# Reading an antibody interface on a putative glutaredoxin

A glutamate near the C-terminus of a putative glutaredoxin from Peptoniphilus offers a binder both a charged side chain and a stretch of loop backbone. It belongs to the site addressed by the antibody Fv examined here. Every structure and binding verdict below comes from computation, not measurement.

Target: MIRLYETPLCPDCIEAKKELREKNIPYEDINITETIGNLKEFMKLRDEHPAFDSVKEKGQIGVPAFIKEDGTVAFSVEEL

Starting Fv: VH: QITLKESGPTLVKPTQTLTLTCTVSGFSLTWKAVHWIRQPPGKALEWLGVIYVSGDTKYNAAFMSRLTITKDNSKNQVVLTMNNMDPVDTATYYCARRVTASSALEYWGQGTLVTVSS VL: DIQMTQSPSSLSASVGDRVTITCKASQDIGYKLAWYQQKPGKAPKLLIYDANTRATGVPDRFSGSGYGTDFTFTISSLQPEDIATYFCQQVRRMPYTFGQGTKLEIK

Predicted complex (target, then binder):
């Protein structure tokens, strides 16, 4: 199951969730602005996973972030 | 490094089908989607559609009845097909790729002008 | 579809001037707006994305601001090489629509 790190404050995240539902793609939702625990989980991932190196260099938050079952990261439904 | 290049005919007669090929380099079509955009001479850019990594497509509704986008991952090629061309379809056609983690288009091909006339 | 209205349609300014171009969306697009520069015979070049983030290699004189429906693009000190047409684009919802452009000339 895909893990989706997202926030409703992010328009891309809203559209991604809509498209995932339309395509019937199951996912675990991790709202990074709902709890400090979720935010800390995302920050650790973002700090440690190489897929976020470009994101950090460009000053982006890096959501929506899709963590696939094989551990690879995508940043849009276009990349699933 | 990352490049996209459009190729195909530059002159098409009305009612004919246009086929354009976008050849990509420096990334894989299994990593990133490719978008198609056109620009009529002296006019605004028009977003045509996108082909996803999965092969799924999204089209601008204004064109979807006659537009098909396909790809061949092993050839690094994305193909735009547009049926029933009309002189108003005269435009420069571009393929493009987005910024990582944003929907804006950072990498563009040089574009190819397609003229539709008798 | 979300319509993008850009103003002015053309603008004449002197080297060193501060140039401001606006873009208005017909619906709330949050920060999902990009600005492009296009020179004759060339593909568009991305300058600003997410309303205010400069793309890699874009000089500091280019900036963007706004949220929701009203957006501003600024060149703080116009240079001769900045002669181009500038376009905004919303990337909130497909189809990703563009403004009609602003042609910038040096007087």
């Amino acid at each position: 199951m895909i893990r989706l790190y997202e926030t409703p404050l992010c328009p891309d995240c809203i559209e991604a969730k809509k498209e995932l539902r339309e395509k019937n793609i199951p996912y675990e939702d991790i709202n990074i602005t709902e709890t400090i625990g979720n935010l800390k989980e995302f920050m650790k991932l973002r700090d440690e996973h190489p897929a976020f190196d470009s994101v950090k260099e460009k000053g982006q938050i890096g959501v929506p972030a899709f963590i696939k079952e094989d551990g690879t990261v995508a940043f849009s439904v276009e990349e699933l | 490094q990352i490049t996209l290049k459009e190729s195909g005919p530059t002159l098409v007669k009305p009612t004919q089908t246009l086929t354009l090929t976008c050849t990509v380099s420096g990334f894989s079509l299994t990593w990133k989607a490719v978008h198609w955009i056109r620009q009529p001479p002296g006019k605004a850019l028009e977003w045509l559609g996108v082909i996803y990594v999965s092969g799924d497509t999204k089209y601008n509704a204004a064109f979807m009845s006659r537009l098909t986008i396909t790809k061949d991952n092993s050839k690094n090629q994305v193909v735009l097909t547009m049926n029933n061309m009309d002189p108003v379809d005269t435009a420069t056609y571009y393929c493009a790729r987005r910024v990582t983690a944003s929907s804006a288009l950072e990498y563009w091909g040089q574009g190819t002008l397609v003229t539709v006339s008798s | 579809d979300i319509q993008m209205t850009q103003s002015p349609s053309s603008l004449s300014a002197s080297v060193g001037d501060r140039v401001t171009i606006t873009c208005k969306a017909s619906q709330d697009i949050g920060y999902k707006l990009a600005w492009y520069q296009q020179k004759p015979g060339k593909a568009p070049k991305l300058l600003i994305y997410d309303a205010n983030t400069r793309a890699t290699g874009v000089p500091d004189r280019f900036s963007g601001s706004g949220y929701g429906t009203d957006f501003t693009f600024t060149i703080s000190s116009l240079q001769p090489e900045d002669i181009a047409t500038y376009f905004c684009q919303q990337v909130r919802r497909m189809p990703y629509t563009f403004g009609q452009g602003t042609k910038l000339e040096i007087k």

H: and L: mark the binder's heavy and light chains, numbered sequentially rather than by an antibody scheme; target residues have no prefix. That glutamate is E78, which starts out hydrogen-bonded to H:H35 and, backbone to backbone, to H:V53. Each candidate adds a mutation to the template, the best design so far, and is compared with it.

## The light-chain framework

The first candidate carries L:Y49→E, replacing a framework tyrosine that rests against Q60. As a binder, it is predicted to be superior to the template. The glutamate forms a salt bridge with K58 and a hydrogen bond with Q60, which probably suits this polar patch better than a ring does. Elsewhere, H:V53 gains contact with L80 and H:A101 loses contact with F75. The mutation is kept.

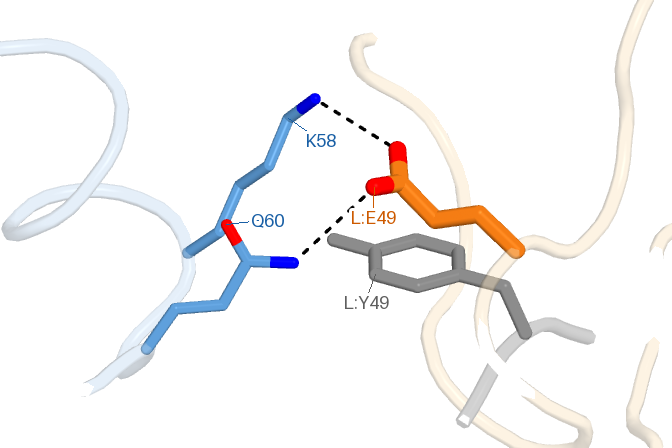
L:Y49→E beside K58 and Q60, with the old side chain gray, the new one orange and target residues blue. Here and below, any dashes link polar atoms that lie close in one sampled model; a bond that most other predictions lack is treated as absent in the text.

## CDR-H3 and CDR-L3

H:R98→N shortens a CDR-H3 arginine that hydrogen-bonds to S76 and leans on E78. Interaction with the target is expected to be strongly disfavoured. No reliable bound arrangement emerges, so there are no new contacts to read. Asparagine plausibly lacks the reach and charge to serve this acidic loop.

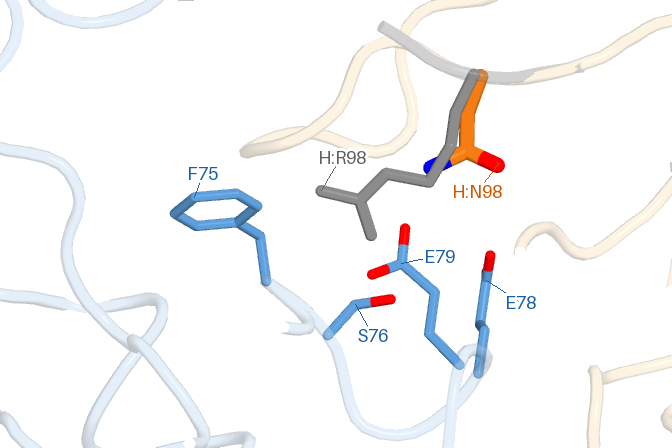
H:R98→N laid onto the template's pose, with F75, S76, E78 and E79.

Next door, H:V99→W enlarges a valine that only grazes K58. Engineered into the template, the mutation greatly loosens predicted binding. The complex cannot be modelled with confidence, perhaps because the loop has no room for an indole.

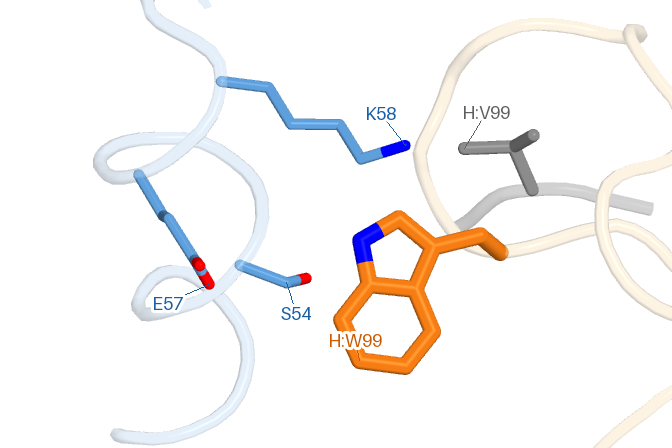
H:V99→W near S54, E57 and K58.

H:V99→A trims that same valine at the edge of K58. The computed consequence for complex formation is a gain. Alanine also just grazes K58, so the contacts do not explain it. Together with the tryptophan result, it suggests that a small residue lets the loop settle better. This candidate becomes the template.

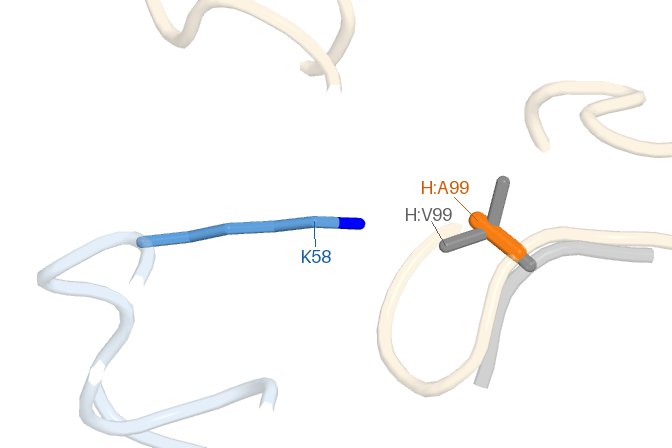
H:V99→A beside K58.

H:R98→H puts an imidazole in place of the arginine that meets S76 and E78. With this change, predicted affinity slips. Histidine lies against E79, but the S76 hydrogen bond is gone. Being shorter and mostly neutral, it is probably a poorer partner for the loop's glutamates.

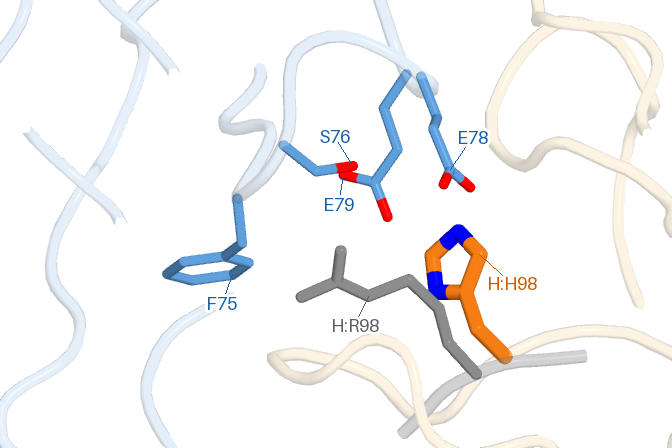
H:R98→H among F75, S76, E78 and E79.

In CDR-L3, L:M94→K replaces a methionine with no consistent hold on the target. The modelled complex is tighter than the template's. Lysine makes a salt bridge with E78, apparently turning an idle side chain into a charge partner of similar length. The mutation is carried forward.

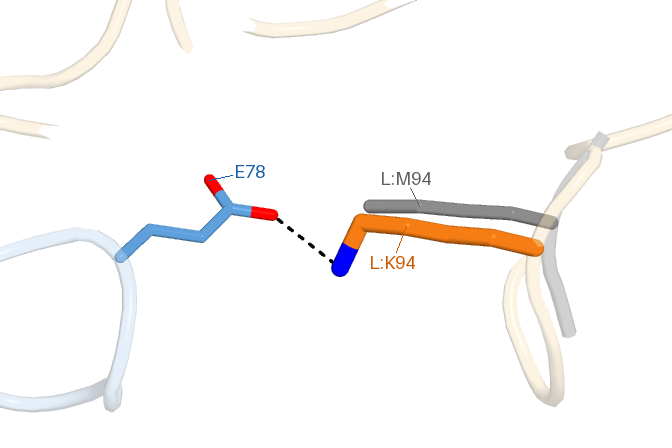
L:M94→K beside E78.

H:R98→F swaps out the arginine, which now both lies against E78 and forms a salt bridge with it. The prediction makes this binder far inferior to the template. It yields no trustworthy placement on the target; a rigid, uncharged ring is presumably a poor match for the carboxylate.

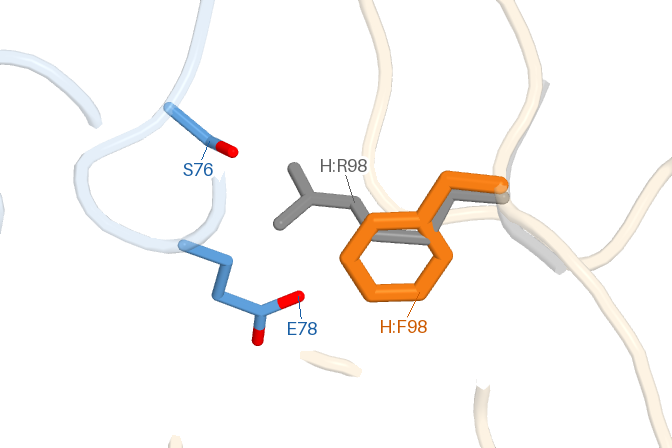
H:R98→F near S76 and E78.

H:R98→L exchanges the same E78 partner for an aliphatic side chain. In this candidate, interaction is computed to be disfavoured. Leucine merely brushes E78 and cannot form a salt bridge, again suggesting that hydrophobic bulk is no substitute for charge. The contacts leave open why leucine and histidine cost less than asparagine and phenylalanine.

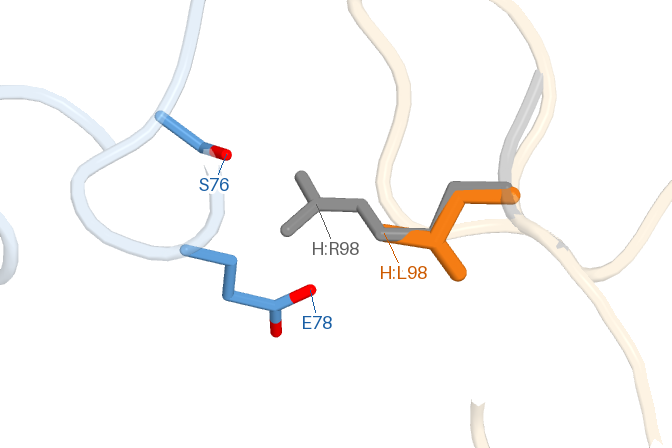
H:R98→L near S76 and E78.

## CDR-H2

H:D56→Q neutralizes an aspartate that forms a salt bridge with K23, on a target helix. Built into the template, it loosens modelled binding. Glutamine still hydrogen-bonds to K23, and H:R98 picks up contact with S76, but a neutral bond probably does not repay the lost charge pair.

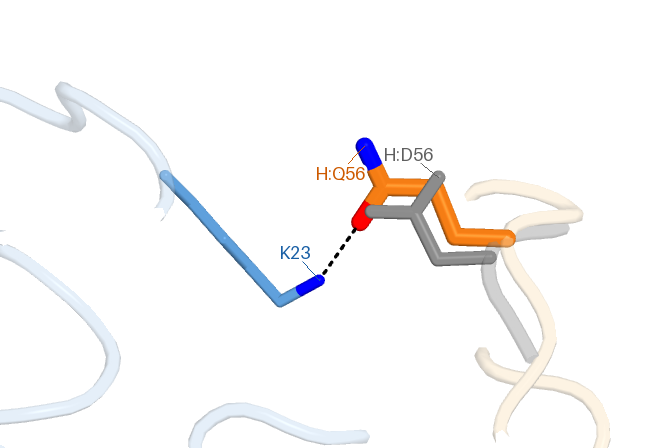
H:D56→Q beside K23.

H:S54→F alters a serine whose backbone hydrogen-bonds to the backbone of L80. The predicted effect on complex formation is a loss. Phenylalanine rests on L80 and H:R98 touches S76, but the backbone bond disappears. Making room for the ring may pull the two main chains out of alignment.

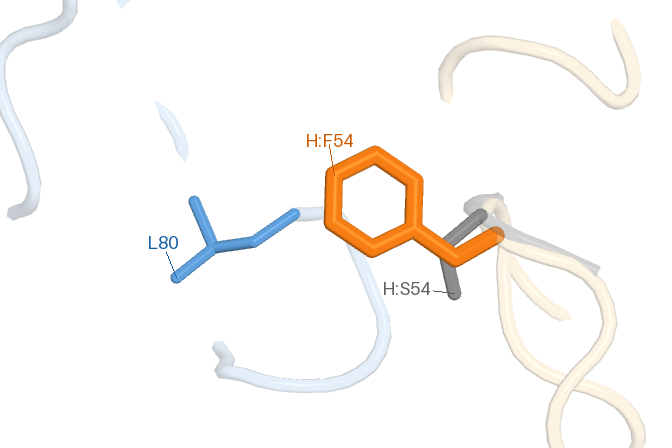
H:S54→F beside L80.

## CDR-L1 and CDR-H1

L:K32→V removes a CDR-L1 lysine that lies along D12 and pairs with its charge. Where this swap is made, predicted affinity is preserved. Valine sits against P11 instead, and H:R98 again gains contact with S76. Nonpolar contact with the proline may offset the lost salt bridge. The template keeps its lysine.

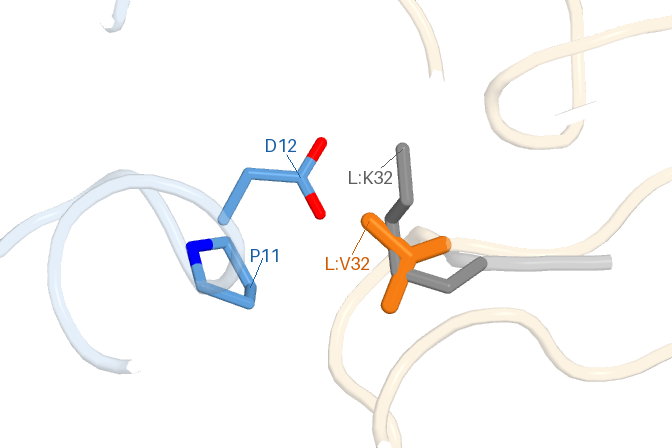
L:K32→V with P11 and D12.

In CDR-H1, H:W31→D replaces a tryptophan that only skims E79. The resulting complex is expected to hold together more tightly than the template's. Aspartate likewise skims E79, while H:R98 gains contact with S76. That contact also appears in candidates that do not improve, so the cause remains unclear. The mutation joins the template.

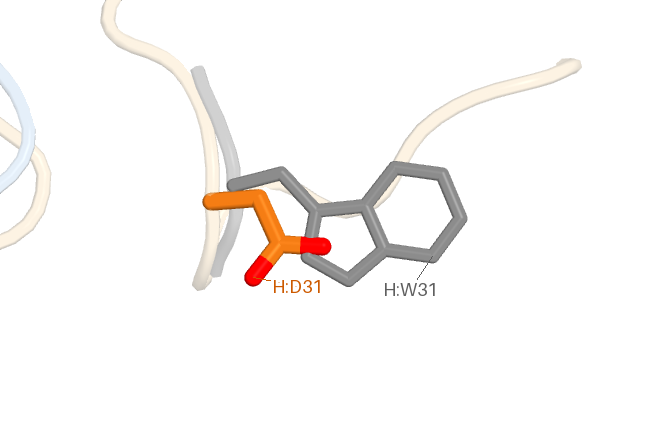
H:W31→D, with no target residue close enough to be drawn.

## CDR-H3 and the neighbouring framework

H:R98→H returns in the updated template, where arginine lies against S76 and forms a salt bridge with E79. Computed affinity slips again. Histidine makes only glancing contact with S76, E78 and E79, and H:K32 loses its packing against E79. The acidic loop seems to prefer a long cation in this background too.

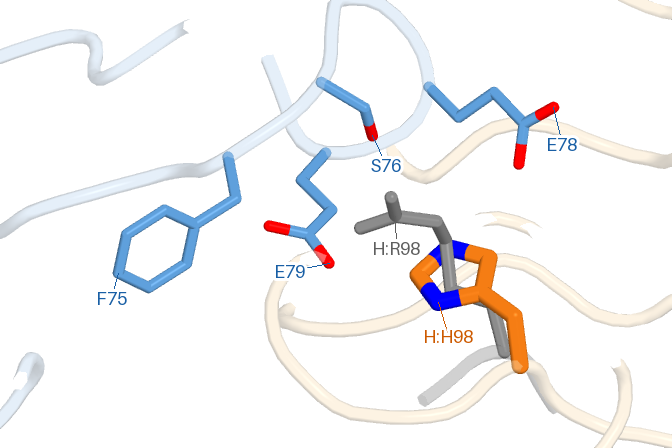
H:R98→H in the updated template, with F75, S76, E78 and E79.

H:T100→S takes a methyl group from a threonine that rests on F75. For binding, the candidate is predicted to be on par with the template. Serine lightly touches the target's A51, S54 and F75, suggesting that the threonine's packing contributes little. Threonine stays.

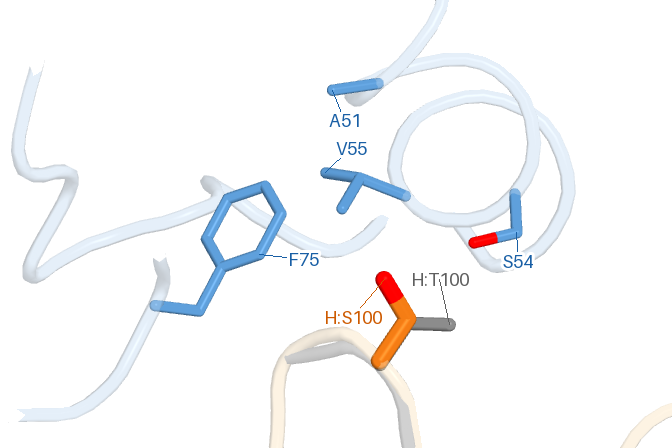
H:T100→S with the target's A51, S54, V55 and F75.

L:E49→Y restores the starting tyrosine in place of the glutamate bonded to K58 and Q60. Put into the template, it loosens predicted binding. Tyrosine leans on Q60 with neither polar bond, supporting the idea that this patch rewards an acidic partner. Glutamate stays.

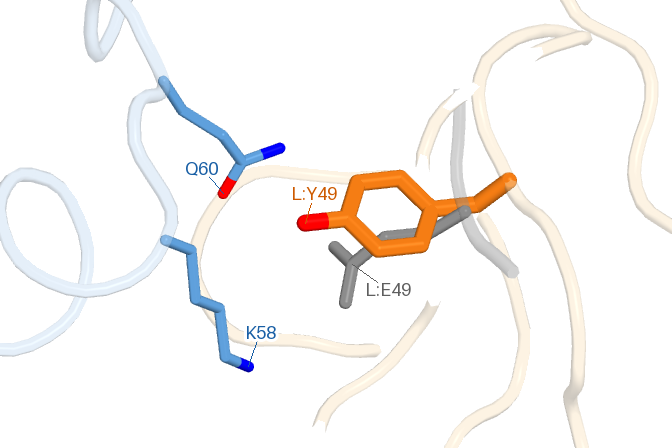
L:E49→Y beside K58 and Q60.

## The whole interface

The best design carries L:Y49→E + H:V99→A + L:M94→K + H:W31→D and is predicted to bind far better than the start.

Its sequence: VH: QITLKESGPTLVKPTQTLTLTCTVSGFSLTDKAVHWIRQPPGKALEWLGVIYVSGDTKYNAAFMSRLTITKDNSKNQVVLTMNNMDPVDTATYYCARRATASSALEYWGQGTLVTVSS VL: DIQMTQSPSSLSASVGDRVTITCKASQDIGYKLAWYQQKPGKAPKLLIEDANTRATGVPDRFSGSGYGTDFTFTISSLQPEDIATYFCQQVRRKPYTFGQGTKLEIK

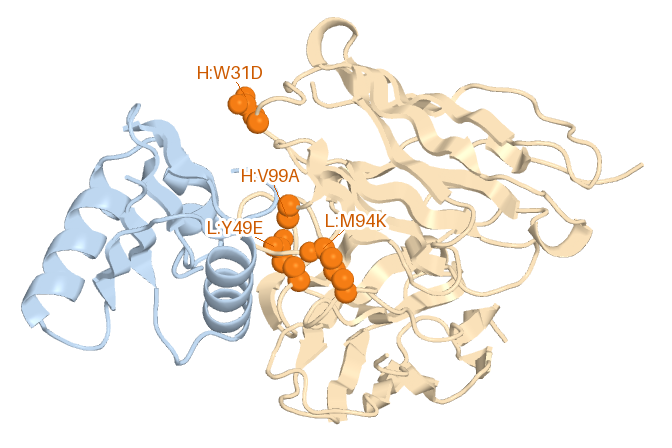
The final complex, with the target pale blue, the binder pale orange and side chains that differ from the start as orange spheres.

The predictions favor long, positive side chains facing the target's acidic loop. H:K32 and H:R98 pair with E79, and L:K94 pairs with E78, which also keeps its hydrogen bonds to H:H35 and the H:V53 backbone. Every replacement tried at H:R98 lowers predicted binding. The target's lysines call for acids: H:D56 for K23, and L:E49 alongside H:E106 for K58. H:Y52 against E19, and L:R92 and L:R93 against E15, extend the modelled interface, though no candidate tests them.

Away from the charge pairs, the predictions prefer a small alanine at H:99 and aspartate over tryptophan at H:31, while tolerating valine at L:32 and serine at H:100. They argue against a bulky ring at H:99 or H:54, and against giving up the charge at H:98, H:56 or L:49.